The target is a bacterial WYL domain-containing protein, possibly a single domain of it: MVNTHDLIAQAIREKKQITAYYQDYFREMCPHALGTKKGKPQALFYQFGGESSKGQVFPGSDTNWRCIPIEGLVGVTIREGEWYTANNHSRAQTCIDYIEVEVSI

The starting binder is an antibody Fv: VH: EVKLVESGGGLVKPGGSLKLSCAASGFKLSRYETSWVRQTPEKRLEWVVSIDPLGSATYLDSVKGRFTVSRDNARNILYLQMTSLRSEDTAMYFCARLPDFDVDSGGYIDVWGAGTSVTVSS VL: DVLMTQTPLSLPVSLGDQASISCRSSQTLQSNRGINNLDWFLQKPGQSPKLLIYKSPYRYSGVPDRFSGSGSGTDFTLKISRVEAEDLGVYYCFQGFTLVDTFGGGTKLEIK

Predicted complex (target, then binder):
């Protein structure tokens, strides 16, 4: 059985999409980094689809970046699909203190 | 309007117990990381405990085993159960919130309550 | 635990002066992604603390641009370019980078 950590690491290495529930919202995301924050396993995602507390999410929304403690993800699935990312980010990112896996350019 | 209102403070003898409450309005506690922070009579600020949206808590070493944070999501109230109180626990106790996950995941304290006073004295 | 040392403890100023407050940490607050995990708060008399600067040097929403943060790693500075009466109070630095969160001891900004 492949656990959530390993699925996310695989998706990062292979540039694959992750779908999952977090805080009861279904999310379609591209994982960019996996590591730890204050010793807690966390991952940085670009959410391009699904929903959030602010409604439906689309590529290029005001808030696409998600910093998720991976223990809170439910129903994690890896899949093929378009890779989504963004180059313009107006806020500091402090999601991961110590990176274990990061997407290659 | 986002608001945090603490209550339950008071005067208690060493070894006693108190349960503090923090009523949250304008947001759901279950979606935010929250903390208790205390301010001593000397005006030092000291972080006491944090609880994340998953319910995982991290405590200051000096309060481990004596203080317990909990959350009632239905009533939107954060609690701090304090037992075996000591004179050094005398402080103003604030509850505090980090930002909305889906708006800004910055990891900083953006809202404080007004505080509730705890005095531990013989 | 990370020690946070603020200097000075008290900073008397005249209105319109520039003010500078230092915070030094006992270990680096810079993440491996280069973010400085150092925040600044102001507590005005009779009030709870309010966020000024997060993850130095970023100014929180609604904070006047006369406040600026600088520094990195273990040495950080908060500057106020022109002190106004509403800026008086106690300033605290804060780190939430390590498992145990810690505050500096405070710097009281007051009128000469």
């Amino acid at each position: 059985m492949v656990n959530t950590h390993d699925l996310i690491a695989q998706a990062i290495r292979e540039k694959k999409q992750i779908t999952a529930y977090y805080q009861d919202y279904f999310r379609e995301m591209c994982p960019h980094a996996l590591g730890t924050k204050k010793g807690k396993p966390q991952a940085l995602f670009y959410q391009f689809g699904g929903e959030s507390s602010k409604g439906q999410v689309f590529p290029g929304s005001d808030t696409n970046w998600r910093c998720i403690p991976i223990e809170g993800l439910v129903g994690v699935t890896i899949r093929e699909g378009e890779w989504y990312t963004a180059n313009n980010h107006s806020r500091a990112q402090t999601c991961i203190d110590y990176i274990e896996v990061e997407v290659s350019i | 309007e986002v608001k945090l209102v603490e209550s339950g403070g008071g005067l208690v003898k060493p070894g006693g117990s108190l349960k503090l409450s923090c009523a949250a309005s304008g947001f759901k506690l279950s979606r935010y990381e929250t903390s208790w922070v205390r301010q001593t009579p000397e005006k030092r600020l000291e972080w006491v405990v944090s609880i994340d949206p998953l319910g995982s808590a991290t405590y200051l070493d000096s309060v481990k085993g004596r203080f317990t944070v909990s959350r009632d999501n239905a009533r939107n109230i954060l609690y701090l159960q304090m037992t075996s109180l000591r004179s050094e626990d005398t402080a103003m106790y604030f509850c505090a919130r980090l930002p909305d996950f889906d708006v800004d995941s910055g990891g900083y304290i953006d809202v404080w309550g007004a505080g509730t006073s705890v005095t531990v004295s013989s | 635990d990370v020690l946070m040392t603020q200097t000075p403890l008290s900073l008397p100023v005249s209105l319109g002066d520039q003010a500078s407050i230092s915070c030094r940490s006992s270990q680096t607050l810079q993440s491996n992604r280069g973010i400085n995990n150092l925040d600044w708060f102001l507590q005005k008399p009779g009030q709870s603390p309010k966020l000024l600067i997060y993850k130095s040097p970023y100014r929180y929403s609604g904070v006047p641009d006369r406040f600026s943060g600088s520094g990195s790693g273990t040495d950080f500075t908060l500057k106020i370019s022109r002190v106004e009466a509403e800026d008086l109070g106690v300033y605290y630095c804060f780190q939430g980078f390590t498992l145990v969160d810690t505050f500096g001891g405070g710097t009281k900004l007051e009128i000469k």

Binder residues carry the prefix H: or L: for the heavy or light chain and are numbered sequentially along each chain, while target residues have no prefix. All structures here are computed, and every effect on binding comes from a calculation rather than a measurement.

The site spans strands bearing Tyr22, Tyr25, Arg27 and Trp65 to Ile68, a helical patch at Glu71 and Gly72, and several loops. One loop presents Lys37, Lys38 and Lys40, another runs from Ser52 to Lys54, and a long stretch leads from Arg91 through Asp97 to Glu102. Each step modifies the current lead, initially the starting Fv, and is compared with it.

## Step 1: L:Ser31

The first swap is L:Ser31 to Arg, in CDR-L1, where the serine rests against Asp97. The variant is predicted to bind worse, and it yields no reliable pose from which to read contacts. Arginine beside an aspartate looks attractive, but there may be too little room for so long a side chain.

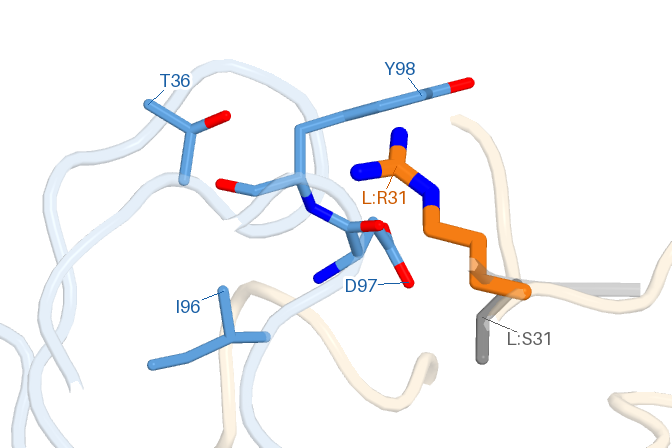
L:Ser31 to Arg is laid onto the earlier pose near Ile96, Asp97 and Tyr98, with the old side chain gray, the new one orange and target residues blue. Each close-up shows one of several predicted models, with close polar atoms joined by dashes; the description keeps to bonds found in a majority of the models.

## Step 2: H:Leu54 and L:Arg33

This step combines H:Leu54 to Ala with L:Arg33 to Thr. The leucine covers Glu71 and Gly72, and the arginine lies along Ile99 and forms a salt bridge with Glu102. Predicted affinity decreases. The complex cannot be placed with confidence, and although shortening either side chain could plausibly cost contact, their effects cannot be separated.

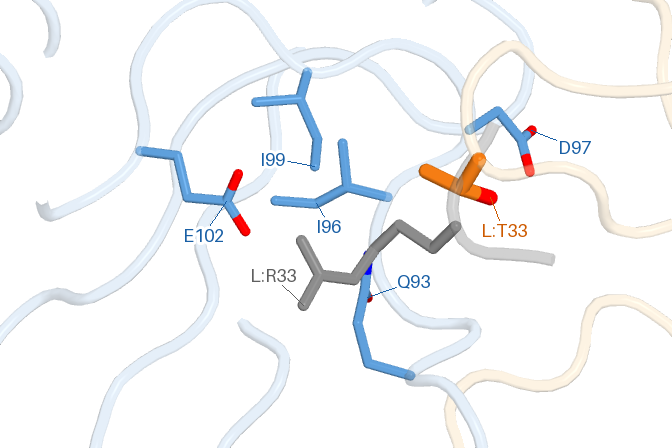
L:Arg33 to Thr is shown with Asp97, Ile99 and Glu102.

## Step 3: L:Phe97

In CDR-L3, L:Phe97 to Tyr adds a hydroxyl to a ring that leans on the target's Asp97. The result is a predicted loss, again without a trustworthy pose. Perhaps the extra length or polarity is hard to accommodate here.

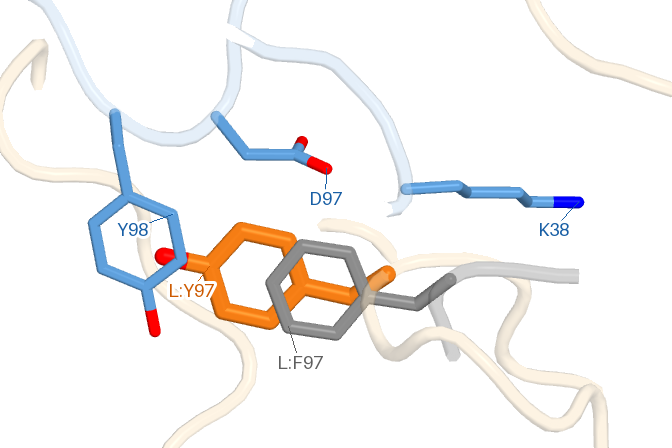
L:Phe97 to Tyr is shown with Lys38, Asp97 and Tyr98.

## Step 4: L:Thr98

Next comes L:Thr98 to Asp, at a position that only grazes Lys38. Predicted affinity is essentially unchanged, and the swap is not kept. The aspartate stays just as peripheral, apparently too far from the lysine for its charge to help.

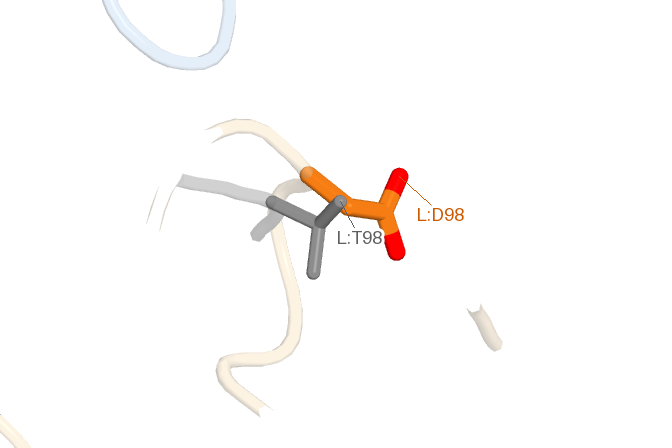
L:Thr98 to Asp is shown with no target residue close enough to be drawn.

## Step 5: H:Asp52 and L:Leu99

H:Asp52 to Ser is paired with L:Leu99 to Lys. The aspartate, in CDR-H2, forms a salt bridge with Lys40, while the leucine just brushes Lys38. This variant is much less likely to bind, by the model, and its pose is uncertain. One swap removes a negative charge and the other adds a positive one, so both could be unwelcome beside a lysine-rich loop.

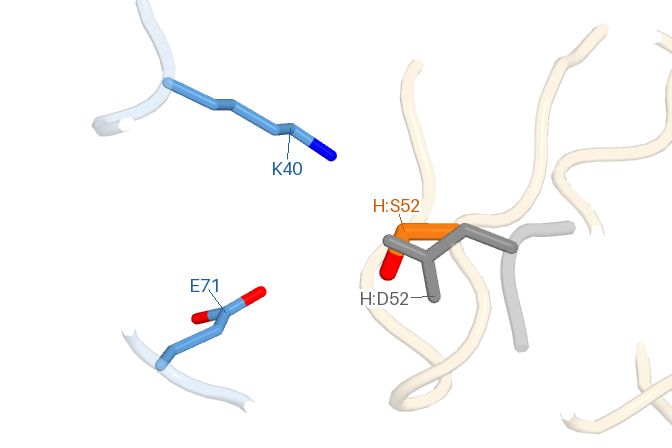
H:Asp52 to Ser is shown with Lys40 and Glu71.

## Step 6: L:Gly96

L:Gly96 to Asn puts a side chain on a residue whose backbone hydrogen-bonds to Lys38. The model sees no real difference in binding, so the current lead stands. The asparagine keeps only faint contact with Lys38, which suggests that the hydrogen bond is dispensable.

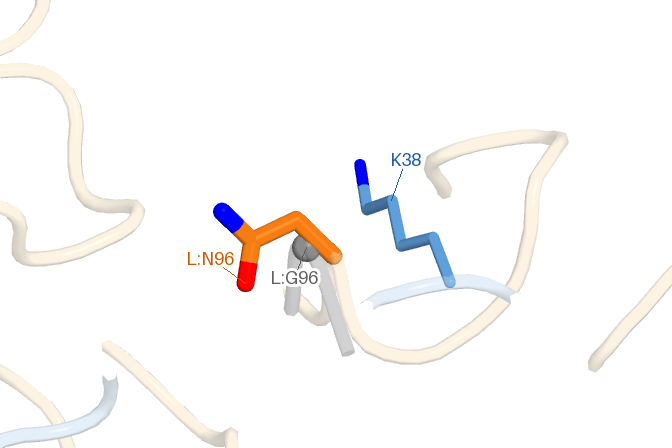
L:Gly96 to Asn is shown with Lys38.

## Step 7: H:Gly106

In CDR-H3, the swap is H:Gly106 to Val, where the glycine backbone hydrogen-bonds to Thr94. Predicted binding holds about level, and the glycine stays. Valine preserves that bond and adds contact with Lys37 and Cys67, while H:Asp104 reaches His89. However, H:Asp102 loses its salt bridge with Arg27 and H:Phe101 shifts from Cys67 toward Arg27, so gains and losses may cancel.

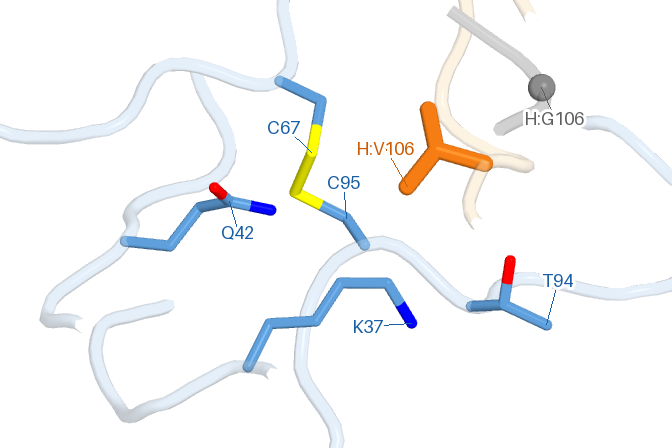
H:Gly106 to Val is shown with Lys37, Cys67 and Thr94.

## Step 8: H:Phe101

H:Phe101 to Ala removes a CDR-H3 ring that sits against Tyr22 and Cys67. The variant is predicted to bind better and becomes the current lead. Alanine makes only light contact with Tyr22 and Trp65 to Cys67. Elsewhere, H:Arg31 settles against Gln23 and L:Asn32 loses its backbone hydrogen bond with Asp97. The contacts do not readily explain the gain, though the ring may have kept the loop from seating comfortably.

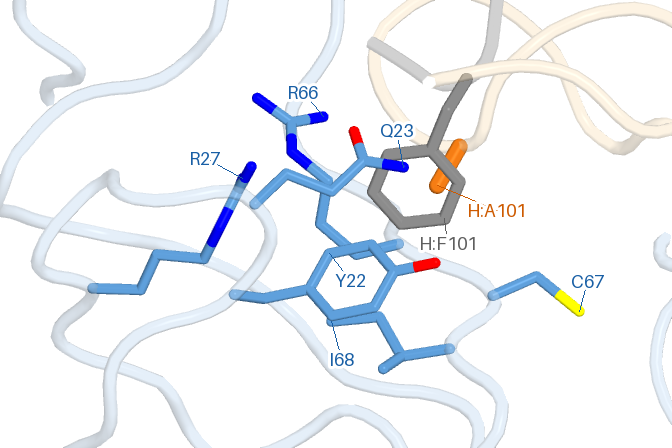
H:Phe101 to Ala is shown with Tyr22, Arg27, Arg66 and Cys67.

## Step 9: H:Asp52

H:Asp52 to Arg reverses the charge of the residue paired with Lys40. A large predicted loss follows. The arginine finds a salt bridge with Glu71, but it also presses its positive charge close to Lys40. Together with step 5, this suggests that the acid facing Lys40 is important and that an ion pair elsewhere is a poor substitute.

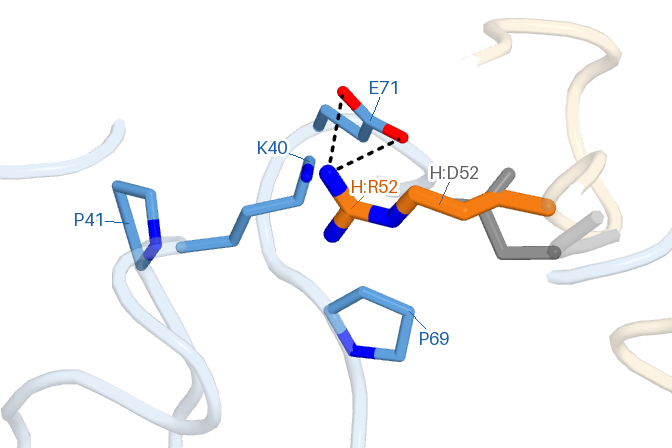
H:Asp52 to Arg is shown with Lys40, Pro69 and Glu71.

## Step 10: L:Asn32

L:Asn32 to Ser shortens a CDR-L1 residue that, in the current lead, only skims Asp97, Tyr98 and Ile99. Predicted affinity decreases. Serine restores the backbone hydrogen bond with Asp97 and also bonds to that backbone through its hydroxyl, while H:Asp102 loses a backbone bond to Thr63. The local contacts look better, so they do not account for the result.

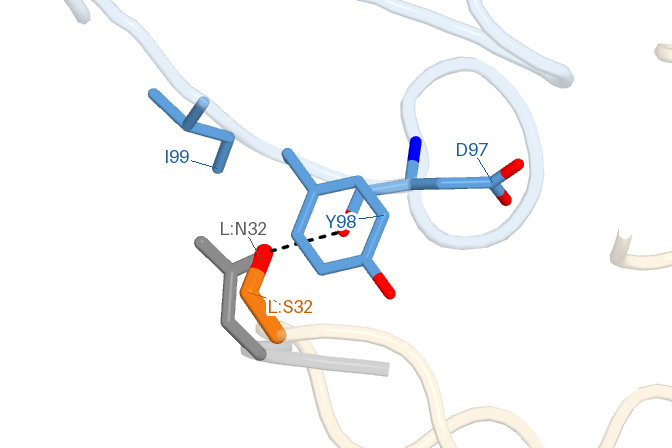
L:Asn32 to Ser is shown with Asp97, Tyr98 and Ile99.

## Step 11: L:Gly96 and L:Phe97

Two neighbors change together, L:Gly96 to Ser and L:Phe97 to Leu. The glycine backbone bonds to Lys38, and the phenylalanine rests on Asp97. The pair is more likely to bind, by the model, and both swaps are carried forward.

Serine sits loosely near Lys37 and Lys38, and leucine keeps the contact with Asp97. L:Asn37 gains a hydrogen bond to Asp97, L:Asn32 regains its backbone bond there, and H:Asp102 adds one to Lys54. A smaller residue at L:97 may let the light chain close around Asp97, which would fit the loss with tyrosine, but neither swap is tested alone.

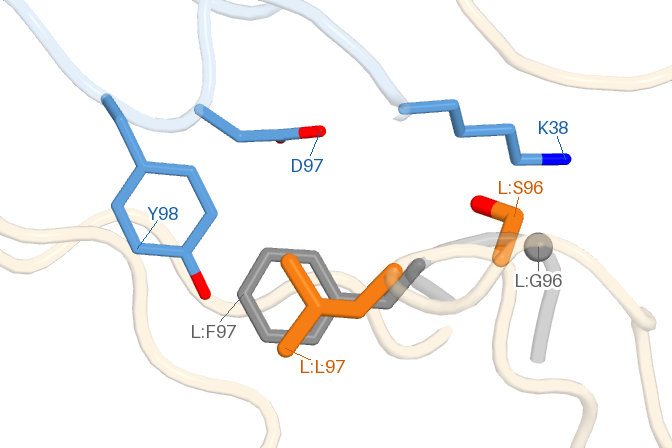
L:Gly96 to Ser and L:Phe97 to Leu are shown with Lys38, Asp97 and Tyr98.

## Step 12: H:Ser105

H:Ser105 to Thr adds a methyl group to a CDR-H3 residue in slight contact with Arg91 and Thr94. This design is predicted to bind worse. Threonine nestles against Trp65, Arg66 and Cys67 and bonds to the Arg91 backbone. Meanwhile H:Ala101 loses its packing with Tyr22, H:Asp102 loses its bond to Lys54, and H:Arg31 moves off Tyr25 toward Arg27. The branched side chain seems to gain its contacts by displacing its neighbors.

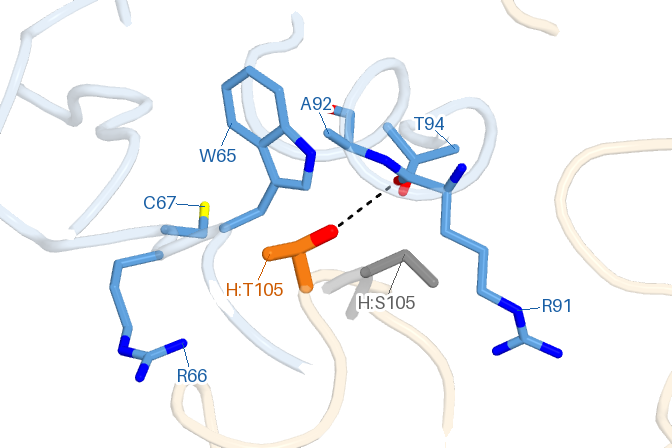
H:Ser105 to Thr is shown with Trp65, Arg66, Cys67 and Arg91.

## Step 13: H:Arg31

In CDR-H1, H:Arg31 to Asn replaces a residue that lies across Gln23 and Tyr25 and bonds to Gln23 through its backbone. Predicted affinity decreases sharply. Asparagine hardly reaches Gln23 and Ser53. H:Asp100 picks up a bond to Ser53, but H:Asp102 lets go of Lys54, and H:Asp104 of Thr63 and Asn64. The long arginine probably provides a hold that also helps position CDR-H3.

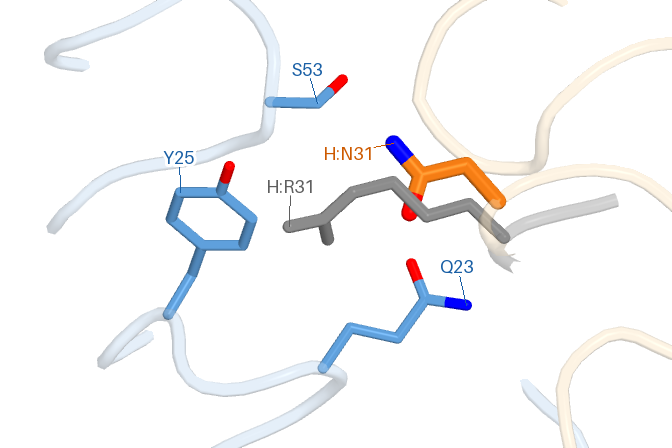
H:Arg31 to Asn is shown with Gln23, Tyr25 and Ser53.

## Step 14: L:Ser31

L:Ser31 to Gly removes the side chain resting against Asp97. The outcome is a predicted gain, and this variant becomes the current lead. Glycine only brushes Asp97 and Tyr98, so no new contact explains the improvement. Extra room or backbone freedom may help CDR-L1 fit, consistent with the loss for arginine in step 1.

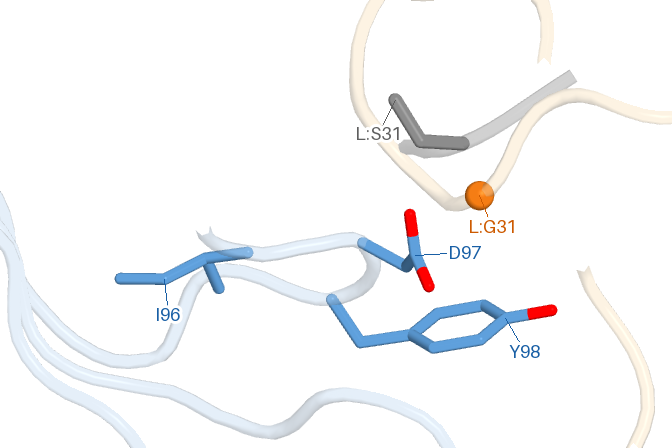
L:Ser31 to Gly is shown with Ile96, Asp97 and Tyr98.

## Step 15: H:Pro53 and L:Asn37

H:Pro53 to Val comes with L:Asn37 to Ser. The proline is at the fringe of Tyr22 and Gln23, and the asparagine hydrogen-bonds to Asp97. The combination is less likely to bind, by the model. Valine remains marginal, serine gives up the Asp97 bond, and CDR-H3 loses contacts with Tyr22, Lys54 and Thr63 while gaining a bond to Thr94. The missing Asp97 bond or the loss of proline's rigidity could be responsible.

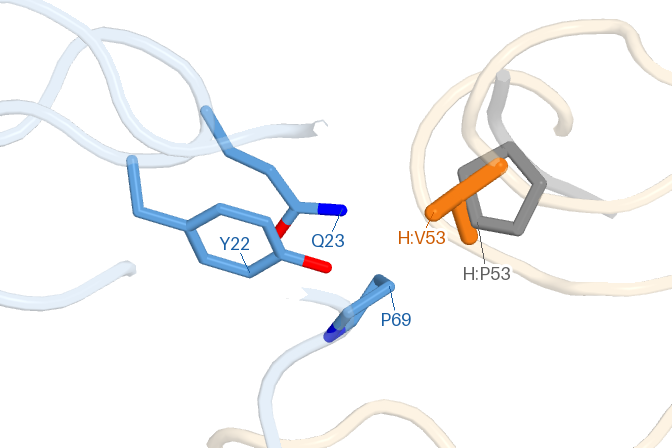
H:Pro53 to Val is shown with Tyr22, Gln23 and Pro69.

## Step 16: H:Arg31 and H:Leu54

Two aromatics enter, H:Arg31 to Tyr and H:Leu54 to Trp. The arginine bonds to Gln23 and lies against it and Tyr25, while the leucine covers Glu71 and Gly72. The variant is predicted to bind far worse.

Tyrosine keeps the Gln23 contacts but not the one with Tyr25, and tryptophan spreads onto Tyr22 and Pro69. H:Asp52 ends up near the like-charged Glu71, and H:Asp102 loses its bond to Lys54. Step 13 makes the missing arginine a reasonable suspect, though the bulky tryptophan may contribute.

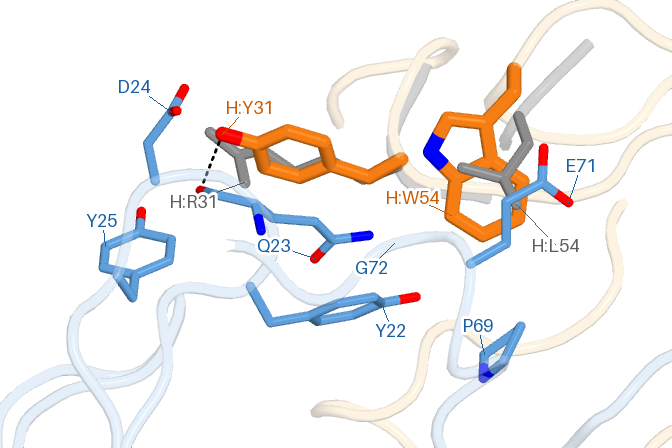
H:Arg31 to Tyr and H:Leu54 to Trp are shown with Tyr22, Gln23, Tyr25, Glu71 and Gly72.

## Step 17: L:Ile35 and L:Asn37

L:Ile35 to Asn is combined with L:Asn37 to His. The isoleucine sits against Thr94, and the original asparagine bonds to Asp97. The model returns a predicted loss. Both contacts survive, L:Asn35 adds a bond to the Gln93 backbone, and H:Glu33 gains a salt bridge with Lys37, so the contacts offer no clear explanation. Burying a polar group in place of isoleucine, or fitting in the larger histidine, may carry a cost.

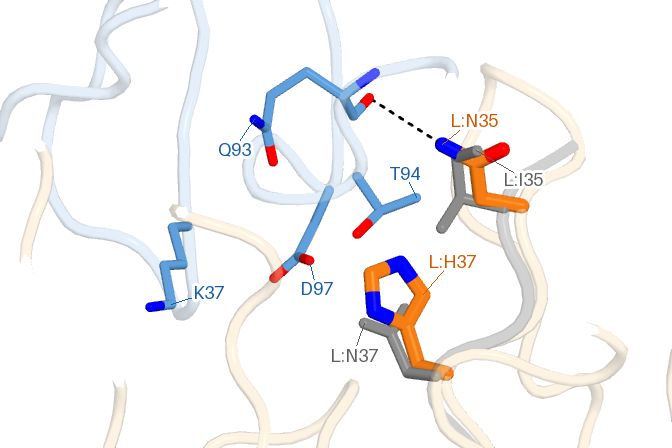
L:Ile35 to Asn and L:Asn37 to His are shown with Lys37, Gln93, Thr94 and Asp97.

## What the predictions favor

The best design is the one from step 14: VH: EVKLVESGGGLVKPGGSLKLSCAASGFKLSRYETSWVRQTPEKRLEWVVSIDPLGSATYLDSVKGRFTVSRDNARNILYLQMTSLRSEDTAMYFCARLPDADVDSGGYIDVWGAGTSVTVSS VL: DVLMTQTPLSLPVSLGDQASISCRSSQTLQGNRGINNLDWFLQKPGQSPKLLIYKSPYRYSGVPDRFSGSGSGTDFTLKISRVEAEDLGVYYCFQSLTLVDTFGGGTKLEIK

It carries H:Phe101 to Ala, L:Gly96 to Ser, L:Phe97 to Leu and L:Ser31 to Gly. Its modelled interface is confident, and it is predicted to bind far better than the starting Fv.

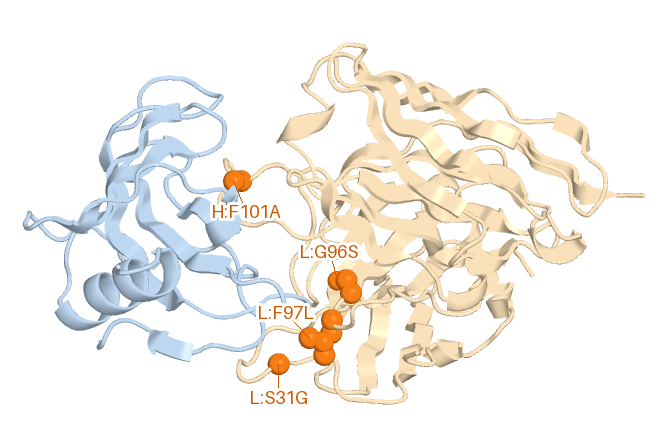
The final complex has the target in pale blue, the binder in pale orange and the side chains that differ from the start as orange spheres.

The predictions most clearly favor an acid at H:52 facing Lys40 and the long arginine at H:31 across Gln23 and Tyr25. Other charges also find partners, with H:Asp102 meeting Arg27 and Arg66, L:Asp101 meeting Lys38, and L:Arg33 meeting Glu102, although none is tested alone.

In CDR-H3, the model prefers a small alanine at H:101 beside Tyr22 and serine over threonine at H:105. The loop then reaches Ser53, Lys54 and Thr63 to Trp65 through H:Asp102 and H:Asp104. Around Asp97, it favors glycine at L:31 and asparagine at L:32, with serine and leucine as a pair at L:96 and L:97. L:Asn37 and the nonpolar H:Leu54 and L:Ile35 are worth retaining, though the evidence comes only from paired swaps.

The changes to avoid are positive charge beside Lys40, replacement of H:Arg31, and larger side chains at L:31, L:97 or H:105. Added local contacts repeatedly fail to raise predicted affinity, while each predicted gain includes a side chain made smaller. This target appears to want its charged partners kept in place and enough room for the loops to settle around them.